# Designing a minibinder against the helical face of HPr

The target is HPr, the phosphocarrier protein of the phosphotransferase system, from Bacillota. Its site poses a mixed chemical problem: exposed phenylalanine, methionine and isoleucine side chains lie close to positively charged arginines and lysines. A binder that covers the nonpolar surface must also accommodate these charges, which are costly to take away from water.

Target sequence: MIQFTYTIQDPQGIHARPAGMLVKEAAKFQSKCSVAGNGKTGDLKRIFSLMGMGIKAGMELTVSVEGPDEKEAAAALEAFLKANL

Starting binder, 85 residues: SEREFYEDAKKYVEEGPEEEVLKDAEELIKVLEELKAKFKPGSKEAKALARVIKLFKALAKAVRSGKSPREAKREALRVIERMLQ

Structure prediction before any mutation:
Amino acid sequence: MIQFTYTIQDPQGIHARPAGMLVKEAAKFQSKCSVAGNGKTGDLKRIFSLMGMGIKAGMELTVSVEGPDEKEAAAALEAFLKANL
Amino acid sequence: SEREFYEDAKKYVEEGPEEEVLKDAEELIKVLEELKAKFKPGSKEAKALARVIKLFKALAKAVRSGKSPREAKREALRVIERMLQ
């Protein structure tokens, strides 16, 4: 299992556009991809689970990745967050 | 699963601030259409997305026609509950 944190920079937080892109990125991997933030937990492969967390700018997320491709998945997700959120 | 998808959508609509859920409906519809395009036409995943897209289109139309956010949300939840039966 690989865990990392990221603090959201996007002024609109995780709104529909980046949520959809993030879900598409996570869907490339077989590993389980979960997220904790705003006092809630969610699944990075389920768009409404993610959007329902209400993540806003400045909030810290903890991403947990576990599975056969966890190294690749964690790297890709961290890069995506840094580049897009 | 399709059931988890409908349950996540229900929770998102039910728990989200009425104004934010309705305000972002157009962006969300576009994102859901893009996600649907990743699946084979007629697949279970594409059909589930199509049903939820139709729901948010109806919600957006109701608000544009002058329905209160509270009433529009109630109608959307009723429709989602039918999807779960």

All structures and binding effects here are a prediction model's presumably sensible estimates, and none is measured.

Target residues carry the prefix HPr, and all others belong to the binder. At the start, side chains from binder helices 1, 2 and 3 surround HPr F48, while helix 2 also runs past HPr A16, R17 and K24. Each candidate is made from the running best and compared with it, and its substitutions carry forward only where stated.

## The HPr F48 patch and its polar border

The first candidate combines Y12F in helix 1 with F56K in helix 3. Y12 rests against HPr F48 and M51, and F56 also meets HPr F48. The pair is predicted to be strongly deleterious. F12 keeps the tyrosine's contacts, but K56 has no stable partner, and E27 loses its hydrogen bonds to the target. Trading a ring for a charge beside HPr F48 is the likelier cause, though the missing hydroxyl may also matter.

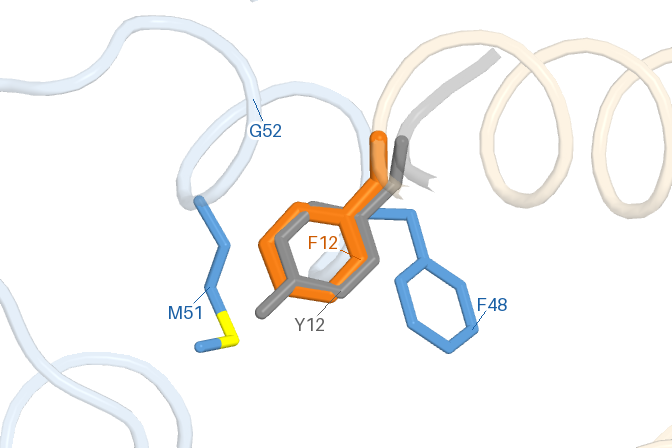
Y12F beside HPr F48, M51 and G52, with the old side chain gray, the new one orange and target residues blue. Here and below, any dashes link polar atoms that lie close in one sampled model; the text follows the consensus of the predictions, so the two can differ.

E27Y and E34G replace acidic residues on helix 2. E27 lies against HPr A16 and R17 and hydrogen-bonds to HPr H15 and the HPr R17 backbone, while E34 forms salt bridges with HPr R17 and K24. This candidate is predicted to bind far worse. Y27 only leans on HPr R17, and G34 contacts nothing steadily. Lost charge pairing probably contributes, as may glycine's tendency to loosen helices.

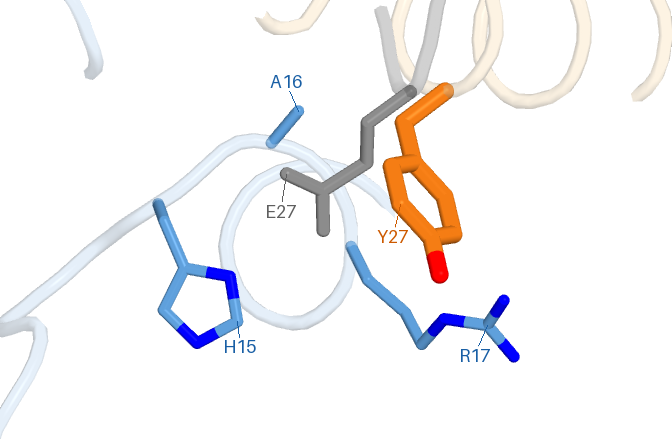
E27Y with HPr H15, A16 and R17.

Also on helix 2, E20D shortens the salt-bridge partner of HPr K56, and L28I reshapes a leucine touching HPr A16, F48 and M51. Predicted binding is much worse. D20 no longer reaches the target, and I28 loses HPr A16. Both substitutions preserve chemical class, which suggests that reach or branching matters here.

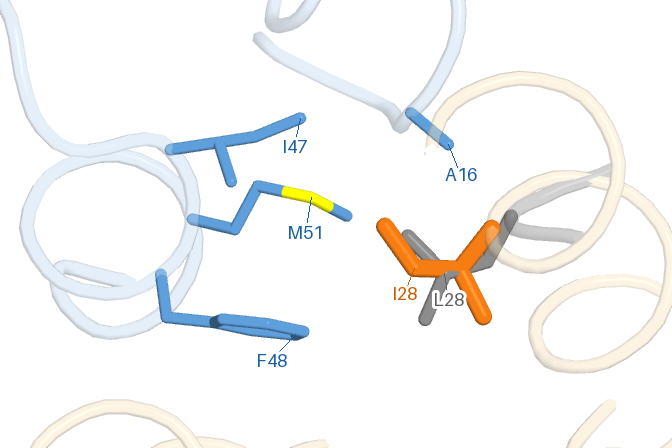
L28I among HPr A16, I47, F48 and M51.

A9M enlarges a helix 1 residue facing HPr F48, while E27H replaces the glutamate bonded to HPr H15 and R17. Together they are predicted to be highly deleterious. M9 still meets HPr F48, but H27 merely grazes HPr R17, and L28 and L35 lose packing contacts. The glutamate's loss is a plausible cause, although methionine could also be displacing helix 2.

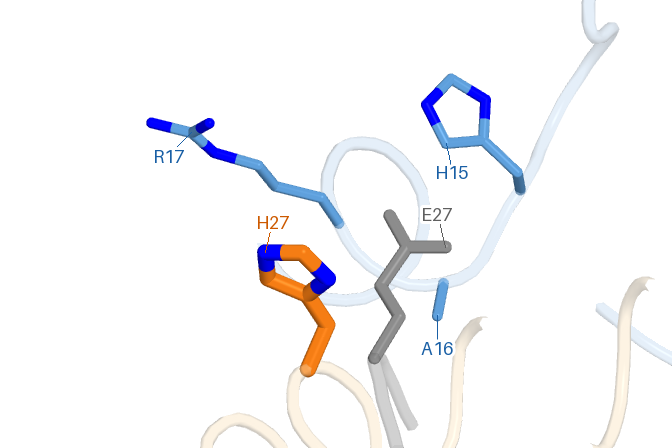
E27H near HPr H15, A16 and R17.

D8I and Y12N both alter helix 1, where D8 pairs with HPr R46 and touches HPr F48, and Y12 covers HPr F48 and M51. The candidate is predicted to bind much worse. It cannot be placed on the target with confidence, so its contacts are unknown. Removing a salt bridge and an aromatic cover together may leave this helix poorly anchored.

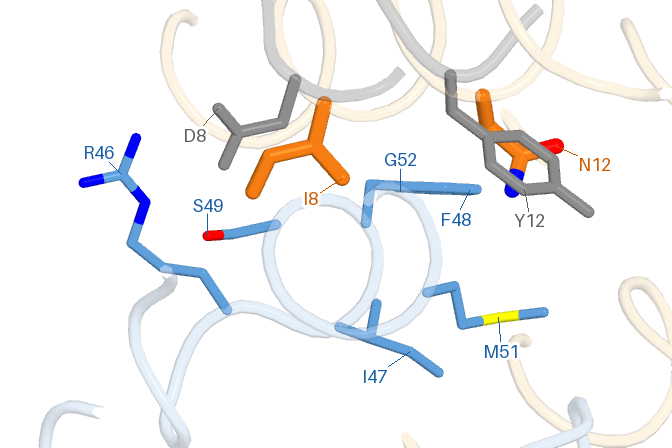
D8I and Y12N laid onto the earlier design's pose, near HPr R46, F48 and M51.

The next candidate shortens side chains with F5V, at a helix 1 contact to HPr F48, and E27D, at the hydrogen bonds to HPr H15 and R17. The predicted effect is strongly deleterious. V5 hardly reaches HPr F48, and D27 touches HPr R17 without those bonds. Since the charge is unchanged, insufficient reach at either position is a reasonable explanation.

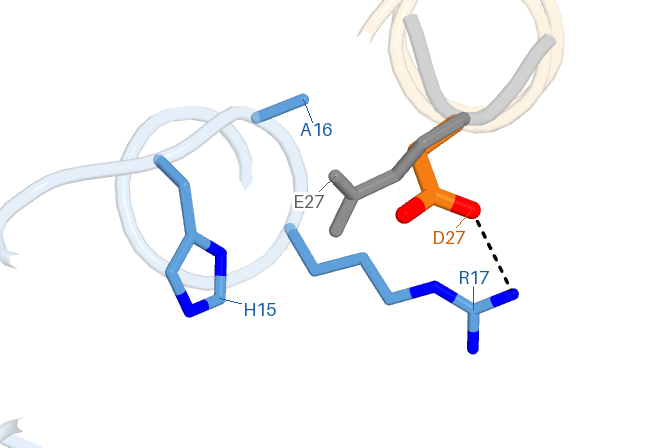
E27D alongside HPr H15, A16 and R17.

A9I and L28F add bulk to residues that both touch HPr F48, with L28 also meeting HPr A16 and M51. Binding is predicted to be far worse. No reliable arrangement of the complex emerges. Crowding around HPr F48 is possible, but there are no trustworthy contacts to confirm it.

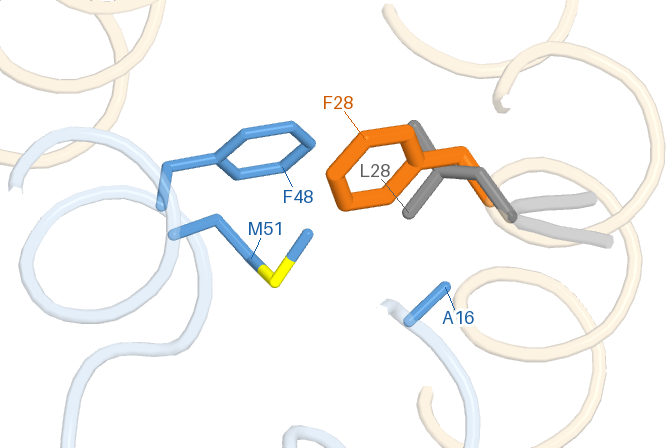
L28F with HPr A16, F48 and M51.

L28K puts a charge at that same nonpolar contact, and V31A trims a helix 2 residue lying against HPr A16 and R17. This combination is predicted to be severely deleterious. The binder's placement is again uncertain. Burying lysine without a counter-charge is generally costly, and alanine would offer less surface in compensation.

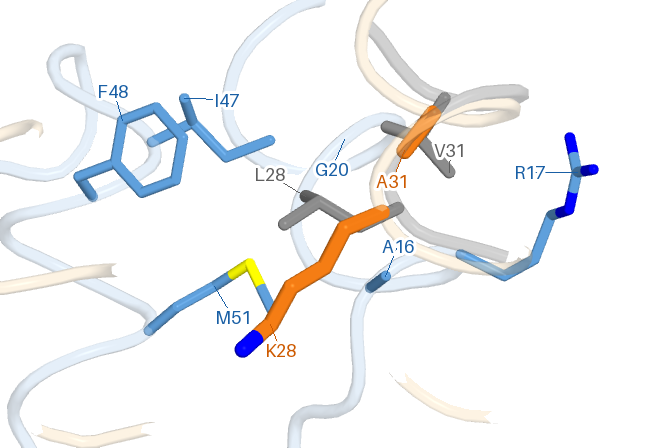
V31A and L28K laid onto the earlier design's pose, near HPr A16, R17, F48 and M51.

## Helix 2 along HPr K24, R17 and A16

K38L changes a helix 2 lysine that lies against HPr K24, and F39K changes the following loop residue, which has no lasting target contact. The candidate is predicted to bind better and becomes the running best, carrying both substitutions forward. L38 still meets HPr K24, K39 stays free, and E27 loses its hydrogen bonds to HPr H15 and R17, so these appear dispensable. Leucine plausibly suits the hydrocarbon stem of the target lysine while removing a like charge, though its effect is not separated from that of F39K.

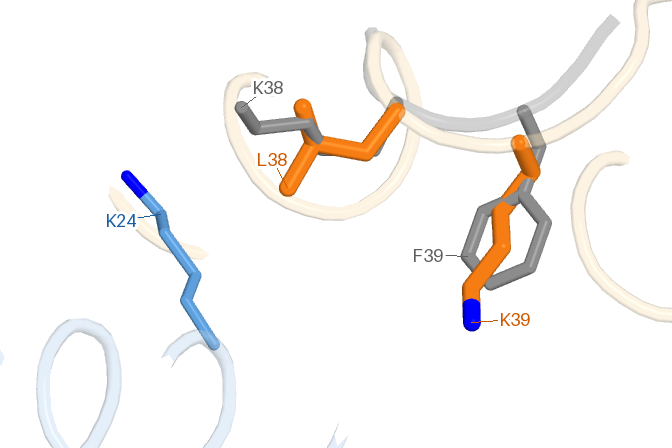
K38L and F39K with HPr K24.

A9W places a large ring at a contact with HPr F48, and L35E makes a helix 2 contact with HPr K24 acidic. The prediction is for much worse binding. W9 touches HPr F48, but E35 only brushes HPr K24, L38 loses that lysine, and L28 loses HPr M51. E27 regains its hydrogen bonds without rescuing the design. Either substitution could disturb the packing, and a nearby opposite charge evidently does not guarantee a salt bridge.

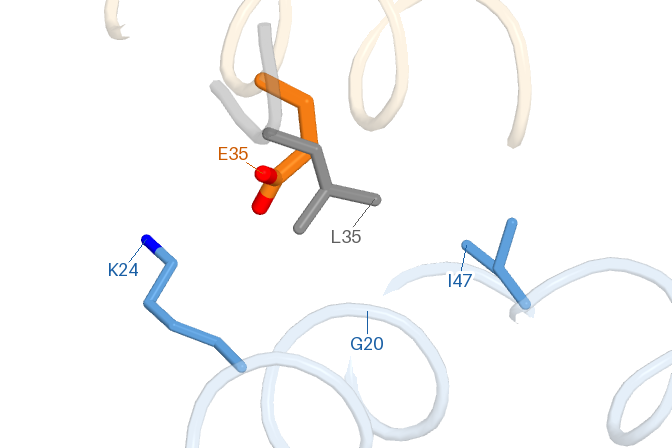
L35E near HPr G20, K24 and I47.

L28F returns, now with E34K. The leucine contacts HPr A16, F48 and M51, and the glutamate bridges HPr R17 and K24. These substitutions are predicted to be strongly deleterious. F28 retains the leucine's partners, whereas K34 brings positive charge close to HPr R17, and V31 and L35 lose neighboring contacts. Repulsion is the most direct explanation, though the larger ring may share responsibility.

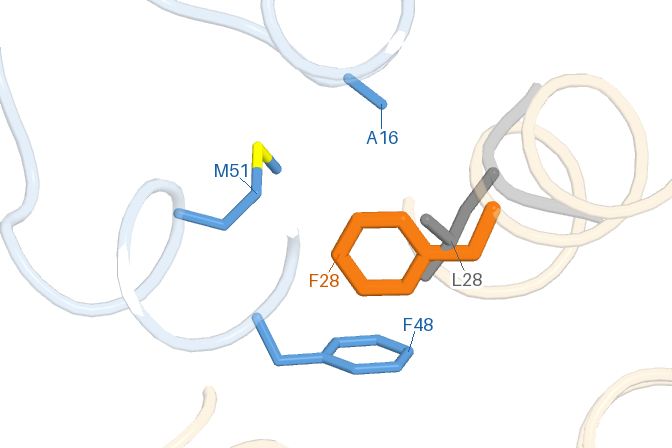
L28F beside HPr A16, F48 and M51.

E20R reverses a charge that now only skims HPr K56, and E27Y replaces a glutamate resting on HPr A16. This candidate is predicted to bind worse. R20 finds no steady partner, and Y27 makes only marginal contact with HPr A16. L28 and V31 also lose HPr A16, suggesting a poorer seat for helix 2 despite new contacts from E4 to HPr R46 and V31 to HPr G20.

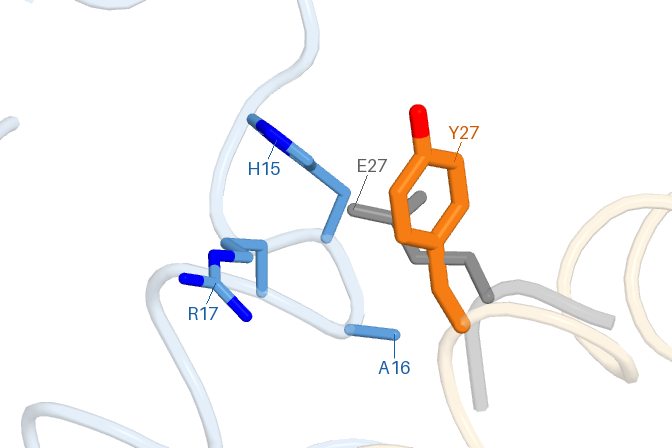
E27Y next to HPr H15, A16 and R17.

F5L modifies a contact with HPr F48, while D24Q lengthens and neutralizes a helix 2 residue with no regular target partner. The pair is predicted to be beneficial, and both substitutions enter the running best. L5 keeps HPr F48, Q24 touches HPr H15 and hydrogen-bonds to the HPr A16 backbone, and E4 gains a salt bridge with HPr R46. Glutamine's longer reach may explain the gain, but an adjustment of helix 1 could contribute too.

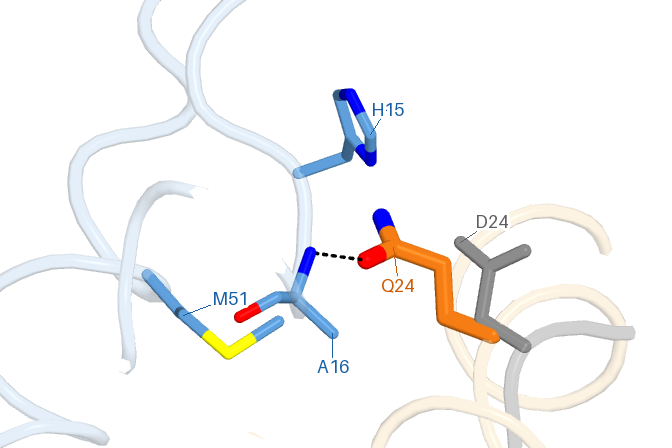
D24Q with HPr H15, A16 and M51.

## Helix 1 and the loop beside HPr G52

L5M and Y12A both change contacts with HPr F48, and Y12 also covers HPr M51. Far worse binding is predicted. M5 maintains its contact, but A12 scarcely reaches HPr F48 and G52 and gives up HPr M51, while Q24 loses HPr H15. The broad surface of the tyrosine ring is probably what is missing.

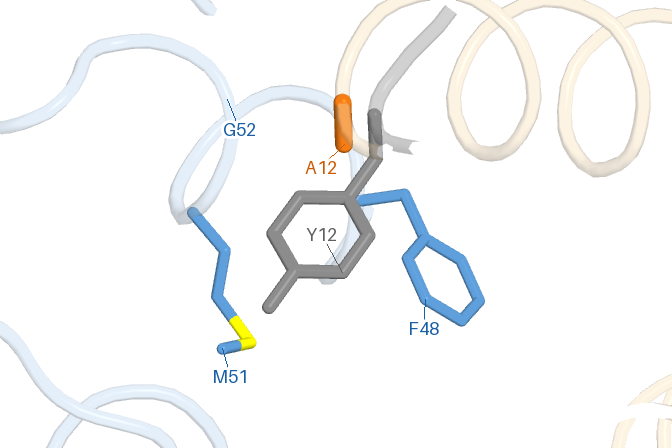
Y12A near HPr F48, M51 and G52.

A9L enlarges the alanine against HPr F48, and G16K adds a side chain at a loop position without a stable target contact. Predicted to bind better, this candidate becomes the running best with both substitutions. L9 meets HPr F48, K16 lies against HPr G52, and D8 gains HPr S49, although V31 loses HPr A16. Leucine may fill space more fully while lysine extends the interface. Methionine, isoleucine and tryptophan at position 9 each came with a different second substitution, so leucine's advantage over them remains uncertain.

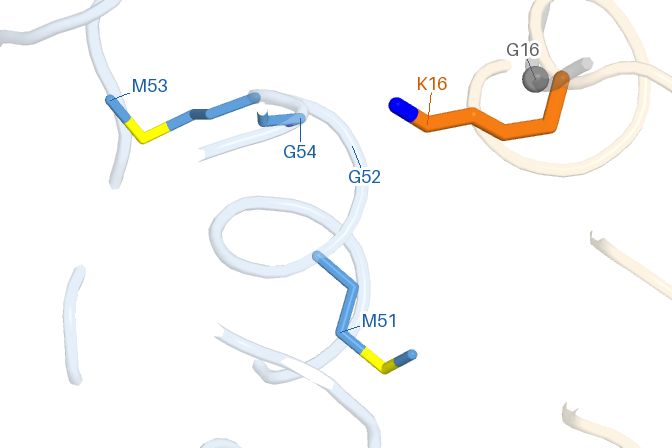
G16K beside HPr M51, G52, M53 and G54.

## The charged rim and the pocket walls

E27Y is now paired with the reversion L38K. In the running best, E27 touches HPr A16 and forms a salt bridge with HPr R17, and L38 lies along HPr K24. The result is predicted to be deleterious. Y27 just grazes HPr A16, K38 disengages, and E34 loses its bridge to HPr R17. Making helix 2 more positive probably suits this basic surface poorly.

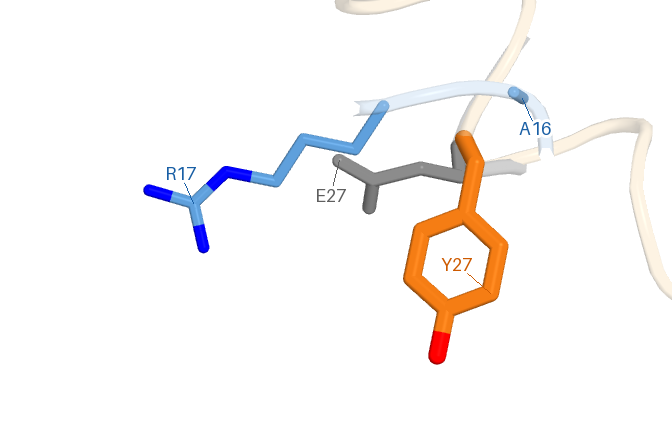
E27Y with HPr A16 and R17.

D8V replaces the aspartate that pairs with HPr R46 and touches HPr F48 and S49, and K16L replaces the loop contact with HPr G52. The candidate is predicted to bind much worse. The binder shifts, bringing V8 against HPr M51 and G52 and leaving L16 without a partner. E4 loses HPr R46 and Y12 loses HPr F48, although nonpolar contacts form elsewhere. The aspartate's salt bridge may help hold helix 1 in register.

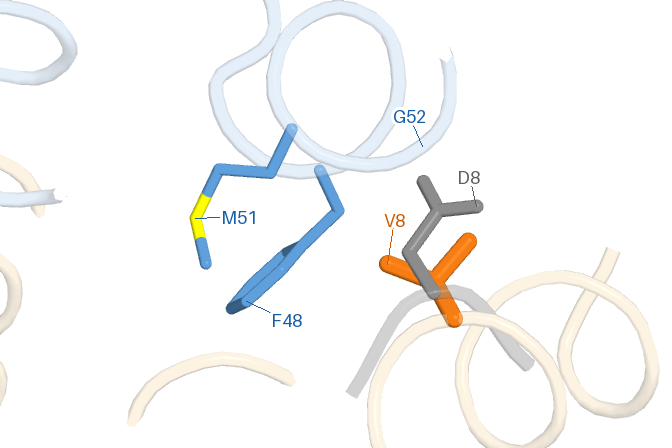
D8V near HPr F48, M51 and G52, with the old binder laid onto the new pose.

V31D and E34Y move an acidic group along helix 2, where V31 touches HPr R17 and E34 bridges HPr R17 and K24. The exchange is predicted to be highly deleterious. D31 meets HPr A16 without forming a salt bridge, and Y34 has no steady contact. Q24 loses its backbone hydrogen bond, and E27 its packing. The location of a negative charge thus seems to matter even when net charge is preserved.

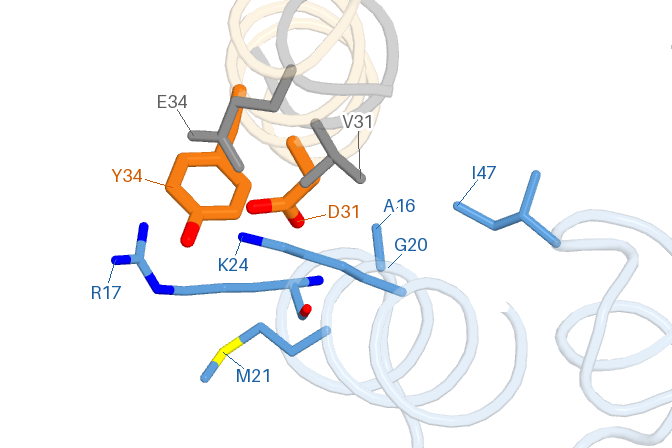
V31D and E34Y with HPr A16, R17, G20, M21, K24 and I47.

L32A in helix 2 and F56I in helix 3 shrink side chains that both touch HPr F48. Binding is predicted to be worse. A32 loses the target, I56 retains only a glancing contact, and L28 loses HPr M51. New contacts from Q24 and V31 apparently cannot make up for a looser pocket around HPr F48.

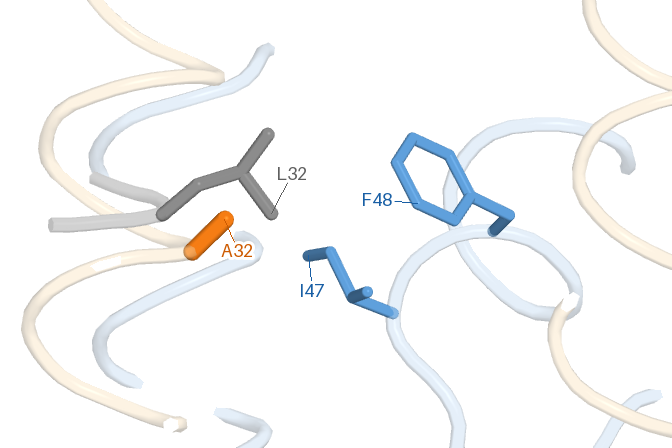
L32A beside HPr I47 and F48.

## The whole interface

The overall best design carries F5L, A9L, G16K, D24Q, K38L and F39K. It is predicted to bind far better than the starting binder, and its interface is modelled with confidence.

Final sequence: SERELYEDLKKYVEEKPEEEVLKQAEELIKVLEELKALKKPGSKEAKALARVIKLFKALAKAVRSGKSPREAKREALRVIERMLQ

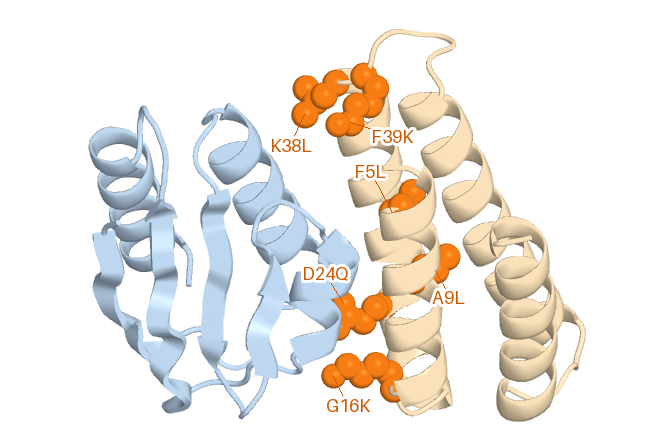
The final complex, with HPr pale blue, the binder pale orange and side chains that differ from the start as orange spheres.

The predictions favor a nonpolar pocket around HPr F48, built from L5, L9, Y12, L28, L32, V52 and F56, with Y12 and L28 also covering HPr M51. Leucines serve well at positions 5, 9, 28 and 32, alongside aromatic rings at 12 and 56. Around the pocket, they favor well-placed acids: E4 and D8 for HPr R46, E27 for HPr R17, and E34 for HPr R17 and K24. Nonpolar V31, L35 and L38 lie along the same basic edge as E27 and E34, while Q24 bonds to the HPr A16 backbone and K16 reaches HPr G52.

The predictions disfavor charges inside the pocket, small residues at 12 or 32, replacing L28 or F56, acids at 31 or 35, and replacing D8, E27 or E34. Because every candidate changes a pair of residues, these preferences are inferred from combinations, and they are best supported where different pairings agree, as at positions 27, 28 and 34.